# Minibinder variants against an AP2 domain-containing protein

Target, an AP2 domain-containing protein: MPEEKKKAWPDHFRYIDTIGPDGLEVHCITYQVIGETTQCFYIGDKHTCDLASGPQYNWTAEAVKKRRKRVLKEGGTWGRRFAYTDKALALRSYKARKSWQMRHAQLSMERAKAAIGYFGNLEVESAVPAEAVTIPNEYIQGMGWGDY

Starting binder: NRQLEELLRQLRRRLSARDLVNLRRRIERTKNPEIKQMKIDLLFQNLDLFENQEAQEAMAAYFKYLEDQDPDFKEETEEDEEEIYELIEEEERR

Predicted complex (target, then binder):
Amino acid sequence: MPEEKKKAWPDHFRYIDTIGPDGLEVHCITYQVIGETTQCFYIGDKHTCDLASGPQYNWTAEAVKKRRKRVLKEGGTWGRRFAYTDKALALRSYKARKSWQMRHAQLSMERAKAAIGYFGNLEVESAVPAEAVTIPNEYIQGMGWGDY
Amino acid sequence: NRQLEELLRQLRRRLSARDLVNLRRRIERTKNPEIKQMKIDLLFQNLDLFENQEAQEAMAAYFKYLEDQDPDFKEETEEDEEEIYELIEEEERR
């Protein structure tokens, strides 16, 4: 039986966070491989693994399919990777996601500030946004808008 | 999408065929138009990051964060795997 080959499959790790009563909580979730194709691993959390290895009903296969995640074996840099076999890489990925989350929030804030600064106290009877408006650069700080 | 095609044209010399195909498909599977445009904007604003592998990995990880927050992002299926390989092979022959 192929069950013994499952033990050779690598665990995968993903760091996530939640807001808890004591602040931001960061957790390392362990995913086990539950299936393999030529190109990918299918991984699942504990609940998904319990479904895959437990009693099988007519709905179980579909439930596992909906819960599992696909991870490319050789996806390169731009192939999507849900989790990593190395915790250090998983943590690096989490930190990178948070760094970009901060940059994206800063960009969104600058866009909102530019709009508020340009349209600030416009009176209703004087506002005519019927056409596209390009907001002048003096209302935008530290953002690259040259391609817009 | 003209912006996407221009972006991929500028990246062709910087990315492997596999990465180019995967990036294109990742953007195309983003169905929310605001999130799709955000991804395109971020790549254009940070083209110099494609000269550094670690920086690319960081940006790819952020795309994954955005995708995890996007209920309309479509995951690849087993049926998509064969199409992706054909596209990669075609890109490599260029």
């Amino acid at each position: 039986m192929p069950e013994e080959k499952k033990k050779a499959w690598p665990d995968h790790f993903r760091y996530i966070d939640t807001i808890g009563p004591d602040g931001l909580e960061v957790h390392c979730i362990t995913y086990q491989v539950i299936g393999e194709t030529t190109q990918c691993f299918y991984i699942g959390d504990k609940h998904t693994c319990d479904l895959a290895s437990g009693p099988q009903y007519n709905w179980t296969a579909e439930a596992v399919k909906k819960r599992r995640k696909r991870v490319l074996k050789e996806g390169g840099t731009w192939g999507r990777r849900f989790a990593y076999t190395d915790k250090a890489l998983a943590l690096r990925s989490y930190k990178a996601r948070k760094s970009w989350q901060m940059r994206h929030a800063q960009l969104s804030m600058e866009r909102a500030k530019a709009a508020i600064g340009y349209f600030g106290n416009l009176e209703v009877e004087s506002a005519v946004p019927a056409e596209a408006v390009t907001i002048p650069n003096e209302y935008i700080q530290g953002m690259g808008w040259g391609d817009y | 999408n003209r912006q996407l095609e221009e972006l991929l044209r500028q990246l062709r010399r910087r990315l492997s065929a596999r990465d180019l195909v995967n990036l294109r498909r990742r953007i195309e599977r983003t169905k929310n138009p605001e999130i799709k445009q955000m991804k395109i904007d971020l790549l254009f604003q940070n083209l110099d990051l494609f000269e550094n592998q670690e920086a690319q990995e960081a940006m790819a990880a952020y795309f994954k964060y955005l995708e995890d927050q996007d209920p309309d992002f479509k995951e690849e299926t087993e049926e998509d795997e064969e199409e992706i390989y054909e596209l990669i092979e075609e890109e490599e022959r260029r």

Every structure and binding outcome here is a computational prediction, and nothing has been measured.

## Step 1: A58V + A60I

A58V + A60I ranks worse than the parent, which is the starting binder. Both alanines sit in binder helix 4, where A58 hydrogen-bonds through its backbone to target W100 and A60 rests against target T77 and W78. The variant has no reliable binding pose, but β-branched side chains may crowd these spots or weaken the helix.

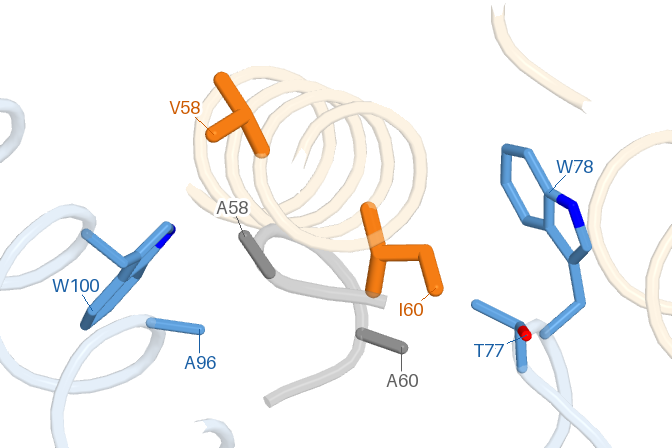
A58V and A60I near target T77, W78 and W100, with old side chains in gray, new ones in orange and target residues in blue. Here and below, any dashes link polar atoms that lie close in one sampled model; the description keeps to bonds found in a majority of the models.

## Step 2: A60L + E78D

A60L + E78D is predicted to impair binding. Leucine adds bulk beside target T77 and W78, while aspartate shortens a helix 5 side chain that touches target Y42 and forms a salt bridge with target R68. Crowding and lost reach are both plausible, though the new contacts are uncertain.

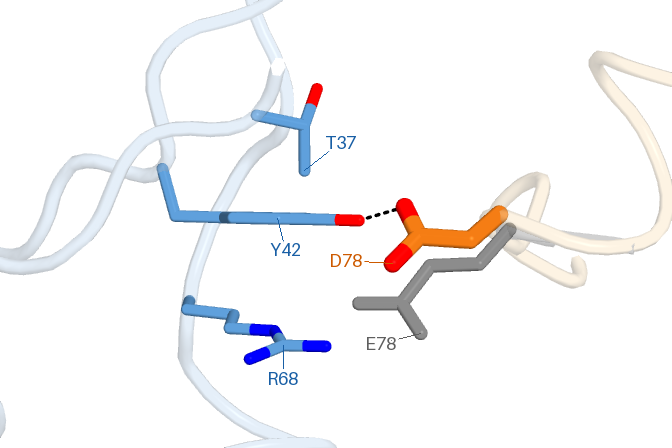
E78D beside target T37, Y42 and R68.

## Step 3: N46Y + E81R

With N46Y + E81R, the design ranks far worse. Binder N46, in helix 3, has no consistent target contact in the parent, while E81, in helix 5, hydrogen-bonds to target T37 and lies against Q39. The charge reversal may suit this basic surface poorly, but without a dependable pose the tyrosine is just as suspect.

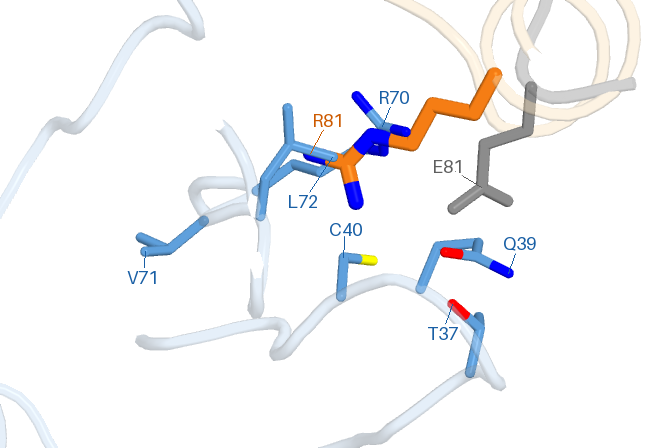
E81R, overlaid on the parent's pose, near target T37, Q39 and R70.

## Step 4: N22Y + Q56F

N22Y + Q56F ranks worse. In the parent, helix 2 residue N22 hydrogen-bonds to the backbone of target G75 and touches W78 and G79, while helix 4 residue Q56 hydrogen-bonds to target W78. The variant cannot be placed with confidence, but large rings probably cannot reproduce the bonds these amides make.

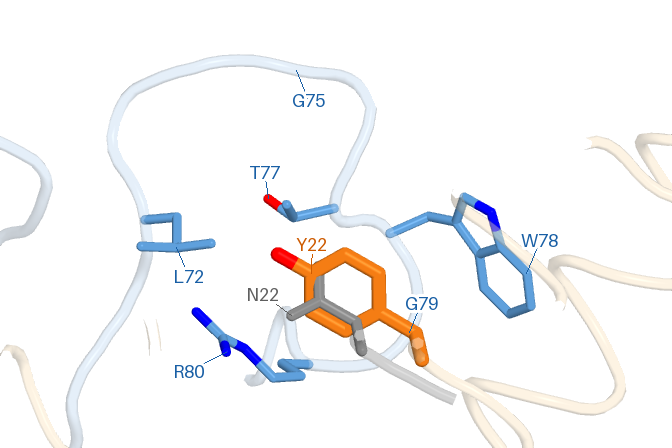
N22Y beside target G75, W78 and G79.

## Step 5: L43F + E57I

Predicted binding is impaired by L43F + E57I. Binder L43 meets target W78 from helix 3, and E57 in helix 4 only grazes target T77 and R92. No trustworthy pose emerges. Phenylalanine may overfill the space by the tryptophan, or the loss of an acid near an arginine may matter.

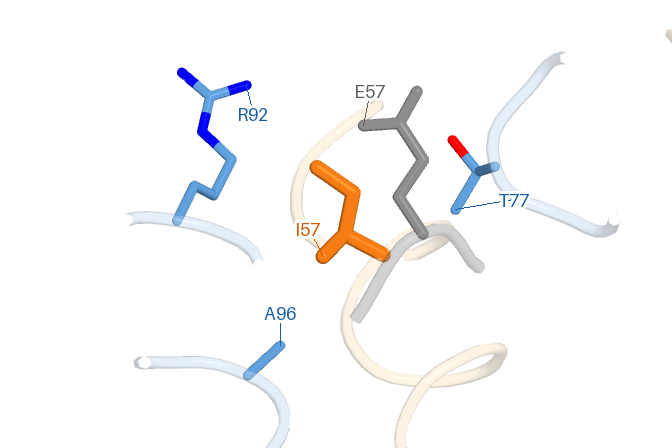
E57I near target T77, R92 and A96.

## Step 6: A61W + Y65E

The helix 4 pair A61W + Y65E ranks worse. Binder A61 makes only glancing contact with target A96 and R97, and binder Y65 leans on target Q101. The new geometry is unresolved, but tryptophan may not fit, and glutamate gives up an aromatic packing surface.

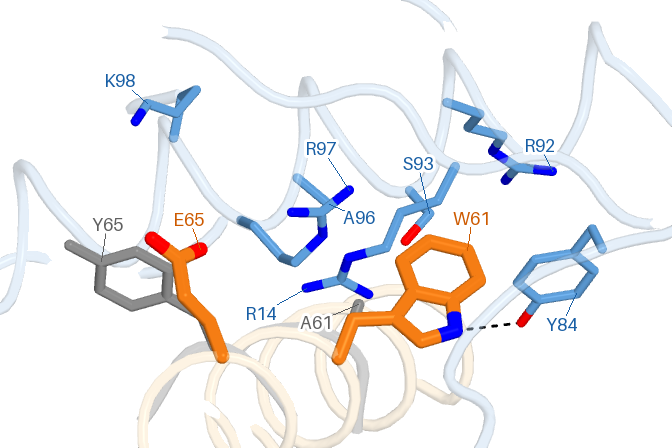
A61W and Y65E near target A96, R97 and K98.

## Step 7: Q53S + Y65T

Q53S + Y65T is expected to impair binding. Both mutations shorten helix 4 side chains, putting at risk Q53's hydrogen bond to target T77 and Y65's packing against target Q101. There is no reliable model to check either loss. Two lower-ranked variants now lack Y65, which hints that its ring is useful, although neither isolates it.

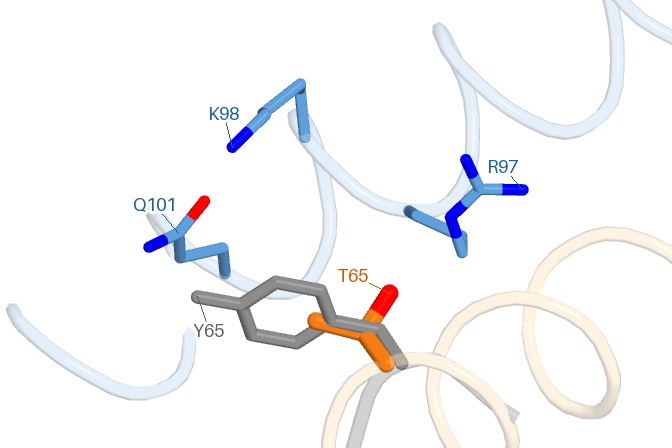
Y65T, overlaid on the parent's pose, near target R97, K98 and Q101.

## Step 8: E67D + E81Q

The variant carrying E67D + E81Q ranks worse. In the parent, helix 4 residue E67 forms a salt bridge with target R80, which aspartate may struggle to reach. Glutamine at binder position 81 could still hydrogen-bond to target T37, but it removes a negative charge. The pose is too uncertain to separate these explanations.

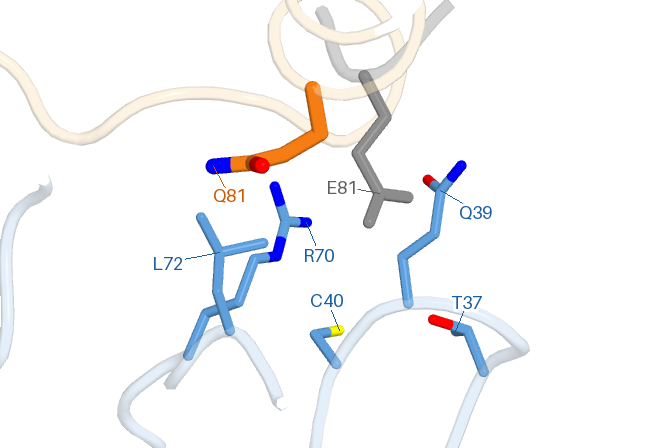
E81Q near target T37, Q39 and R70.

## Step 9: D41Y + N46D

D41Y + N46D is predicted to impair binding severely. Neither helix 3 position contacts the target consistently in the parent, and the variant has no dependable pose, so contacts do not explain the drop. This step and step 3 both replace binder N46 and fall sharply, which casts suspicion on that position.

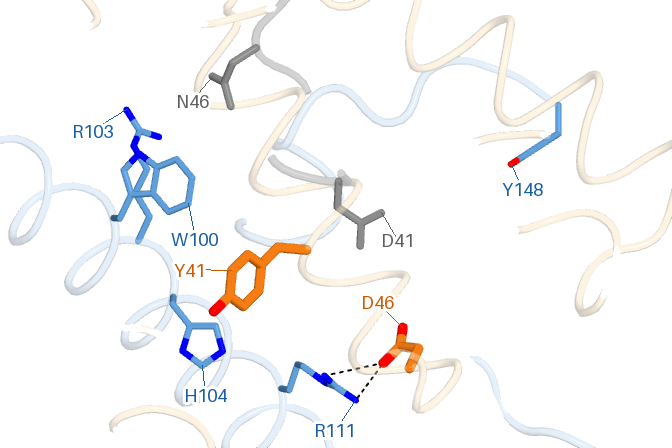
D41Y and N46D with target W100, R103, H104 and R111.

## Step 10: D68R + E75D

D68R + E75D ranks worse, leaving the starting binder as the parent. Binder D68, in helix 4, forms salt bridges with target R14 and R80, and binder loop residue E75 pairs with target K69. The variant's placement is unclear, but an arginine facing two arginines should be repelled, and the shorter loop acid may lose its partner.

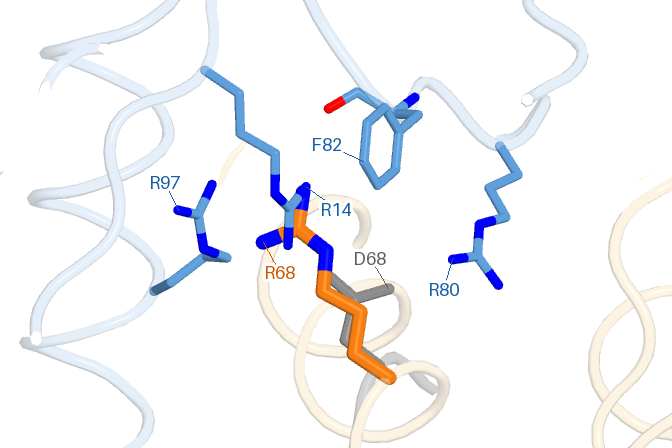
D68R, overlaid on the parent's pose, near target R14 and R80.

## Step 11: D41Y + K64D

D41Y + K64D ranks far better and becomes the parent. The old K64, in helix 4, packs against target F82 and hydrogen-bonds to its backbone, but also holds a positive charge near target R14 and R80. The new D64 only brushes target R80 and R81, so any benefit probably comes from relieving repulsion.

Binder Y41 now touches target G144. Elsewhere, binder E34 gains a salt bridge with target R111, and binder Y65 gains packing against target W100. This step alone cannot divide the credit between the two mutations.

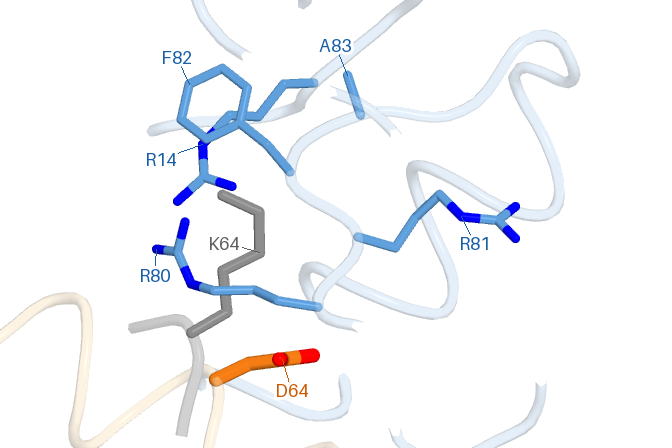
K64D near target R14, R80, R81 and F82.

## Step 12: A58W + Y85Q

Adding A58W + Y85Q is predicted to improve binding, and both mutations carry forward. Binder W58 keeps the backbone hydrogen bond to target W100 and lays its ring against W100, R103 and W145. In helix 5, Q85 loses most of the tyrosine's contact with target Q39, while binder E81 gains a backbone hydrogen bond to that residue. The added aromatic packing is the likelier source of the gain, though it is not tested alone.

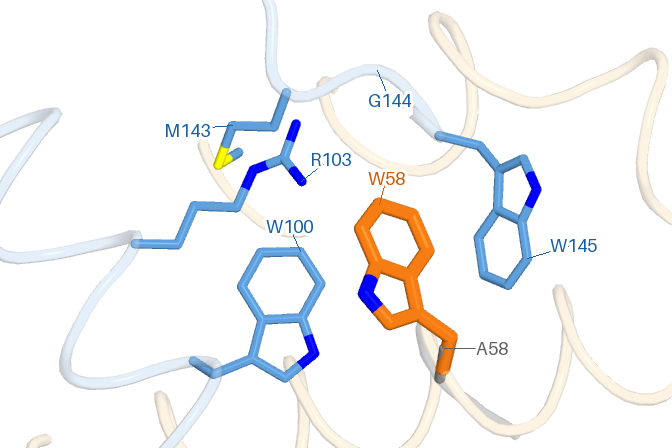
A58W beside target W100, R103 and W145.

## Step 13: Q45S + Q85S

Q45S + Q85S leaves the ranking essentially unchanged, so the parent stays. Binder position 45, in helix 3, has no lasting target contact with either side chain. Binder S85 hydrogen-bonds to target Q39, and binder E81 adds a bond to Q39's backbone. These bonds may do little more than replace bonds to water.

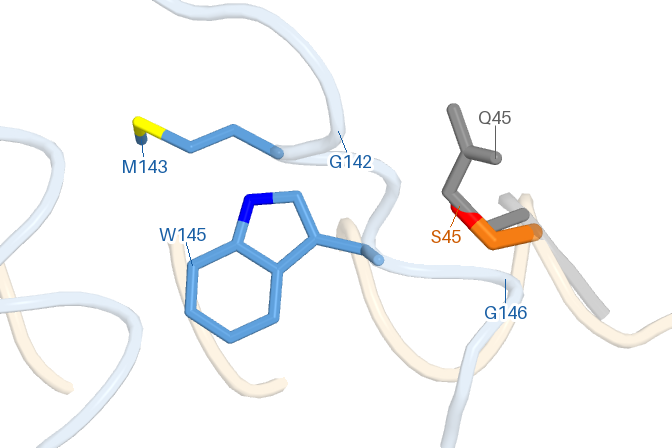
Q45S with target G142, M143 and W145.

## Step 14: Y41D + F73Y

Y41D + F73Y ranks about level with the parent and is not kept. Binder Y41 no longer contacts the target consistently in this parent, nor does the restored aspartate. In the binder's loop, Y73 touches target R80 less than F73 does, while E75 trades packing against target R70 for a salt bridge with R80. Binder D19 also loses its packing against target T77.

Since position 41 reverts at no evident cost, K64D probably drives the gain in step 11, although F73Y could mask an effect.

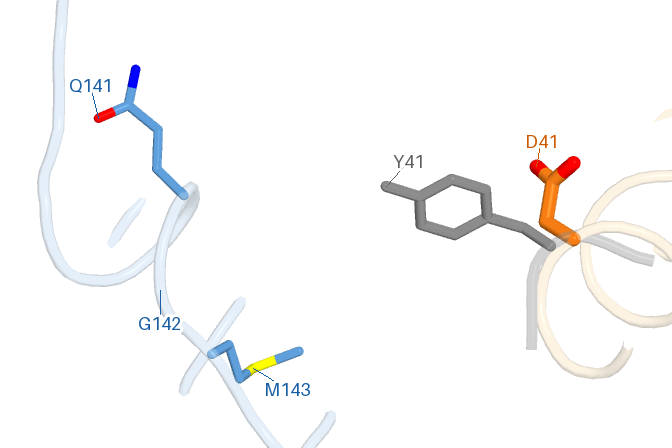
Y41D with target Q141, G142 and M143.

## Step 15: L49F + E76Q

L49F + E76Q ranks far worse than the parent. In helix 3, L49 packs against target W145, whereas F49 meets target W78. In the binder's loop, Q76 still touches and hydrogen-bonds to target R70, but the salt bridge is gone. Binder R18 also loses its salt bridge, hydrogen bond and packing with target E74. New contacts from binder Q56 to target T77 and from binder E75 to target R80 apparently do not compensate, and either mutation could be responsible.

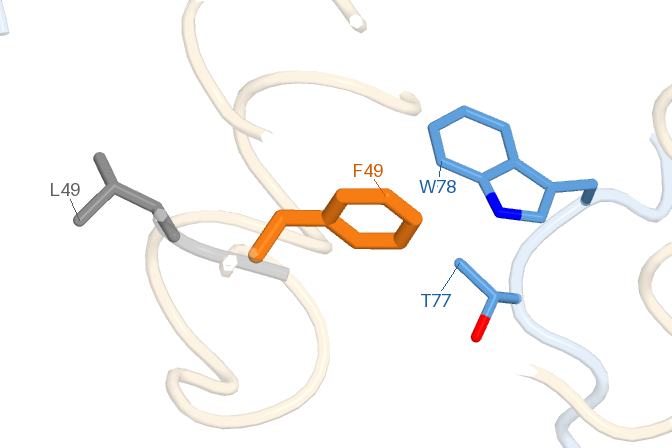
L49F near target T77 and W78, with the parent overlaid on the variant's pose.

## What the predictions favor

The best design comes from step 12. It carries D41Y + A58W + K64D + Y85Q, ranks far better than the start and has a confidently predicted interface.

Its sequence: NRQLEELLRQLRRRLSARDLVNLRRRIERTKNPEIKQMKIYLLFQNLDLFENQEAQEWMAAYFDYLEDQDPDFKEETEEDEEEIQELIEEEERR

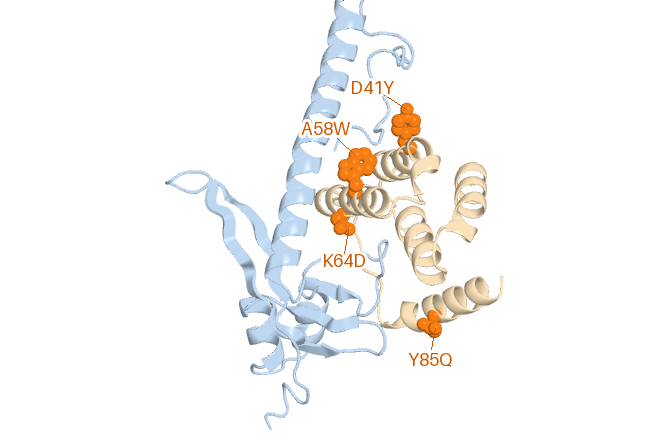
The final complex, with the target in pale blue, the binder in pale orange and side chains that differ from the start as orange spheres.

The modelled interface centers on target W78. The predictions favor surrounding it with hydrophobic binder residues L23, L43, F50, M59 and F63 and a small A60, while polar D19, N22, R26, Q53 and Q56 hydrogen-bond to its loop. A second patch, around target W100, H104 and W145, suits aromatic side chains at binder positions 58, 62 and 65. Binder N46 and L49 both touch target W145 in the best design and look worth keeping.

Facing the target's basic R14, R70 and R80, the predictions favor acids at binder positions 64, 67, 68, 76 and 81. They argue against positive charge at 64, 68 or 81, against shortening or neutralizing the salt-bridging acids, and against extra bulk around target W78. Because every mutation is tested in a pair, each of these preferences remains an inference.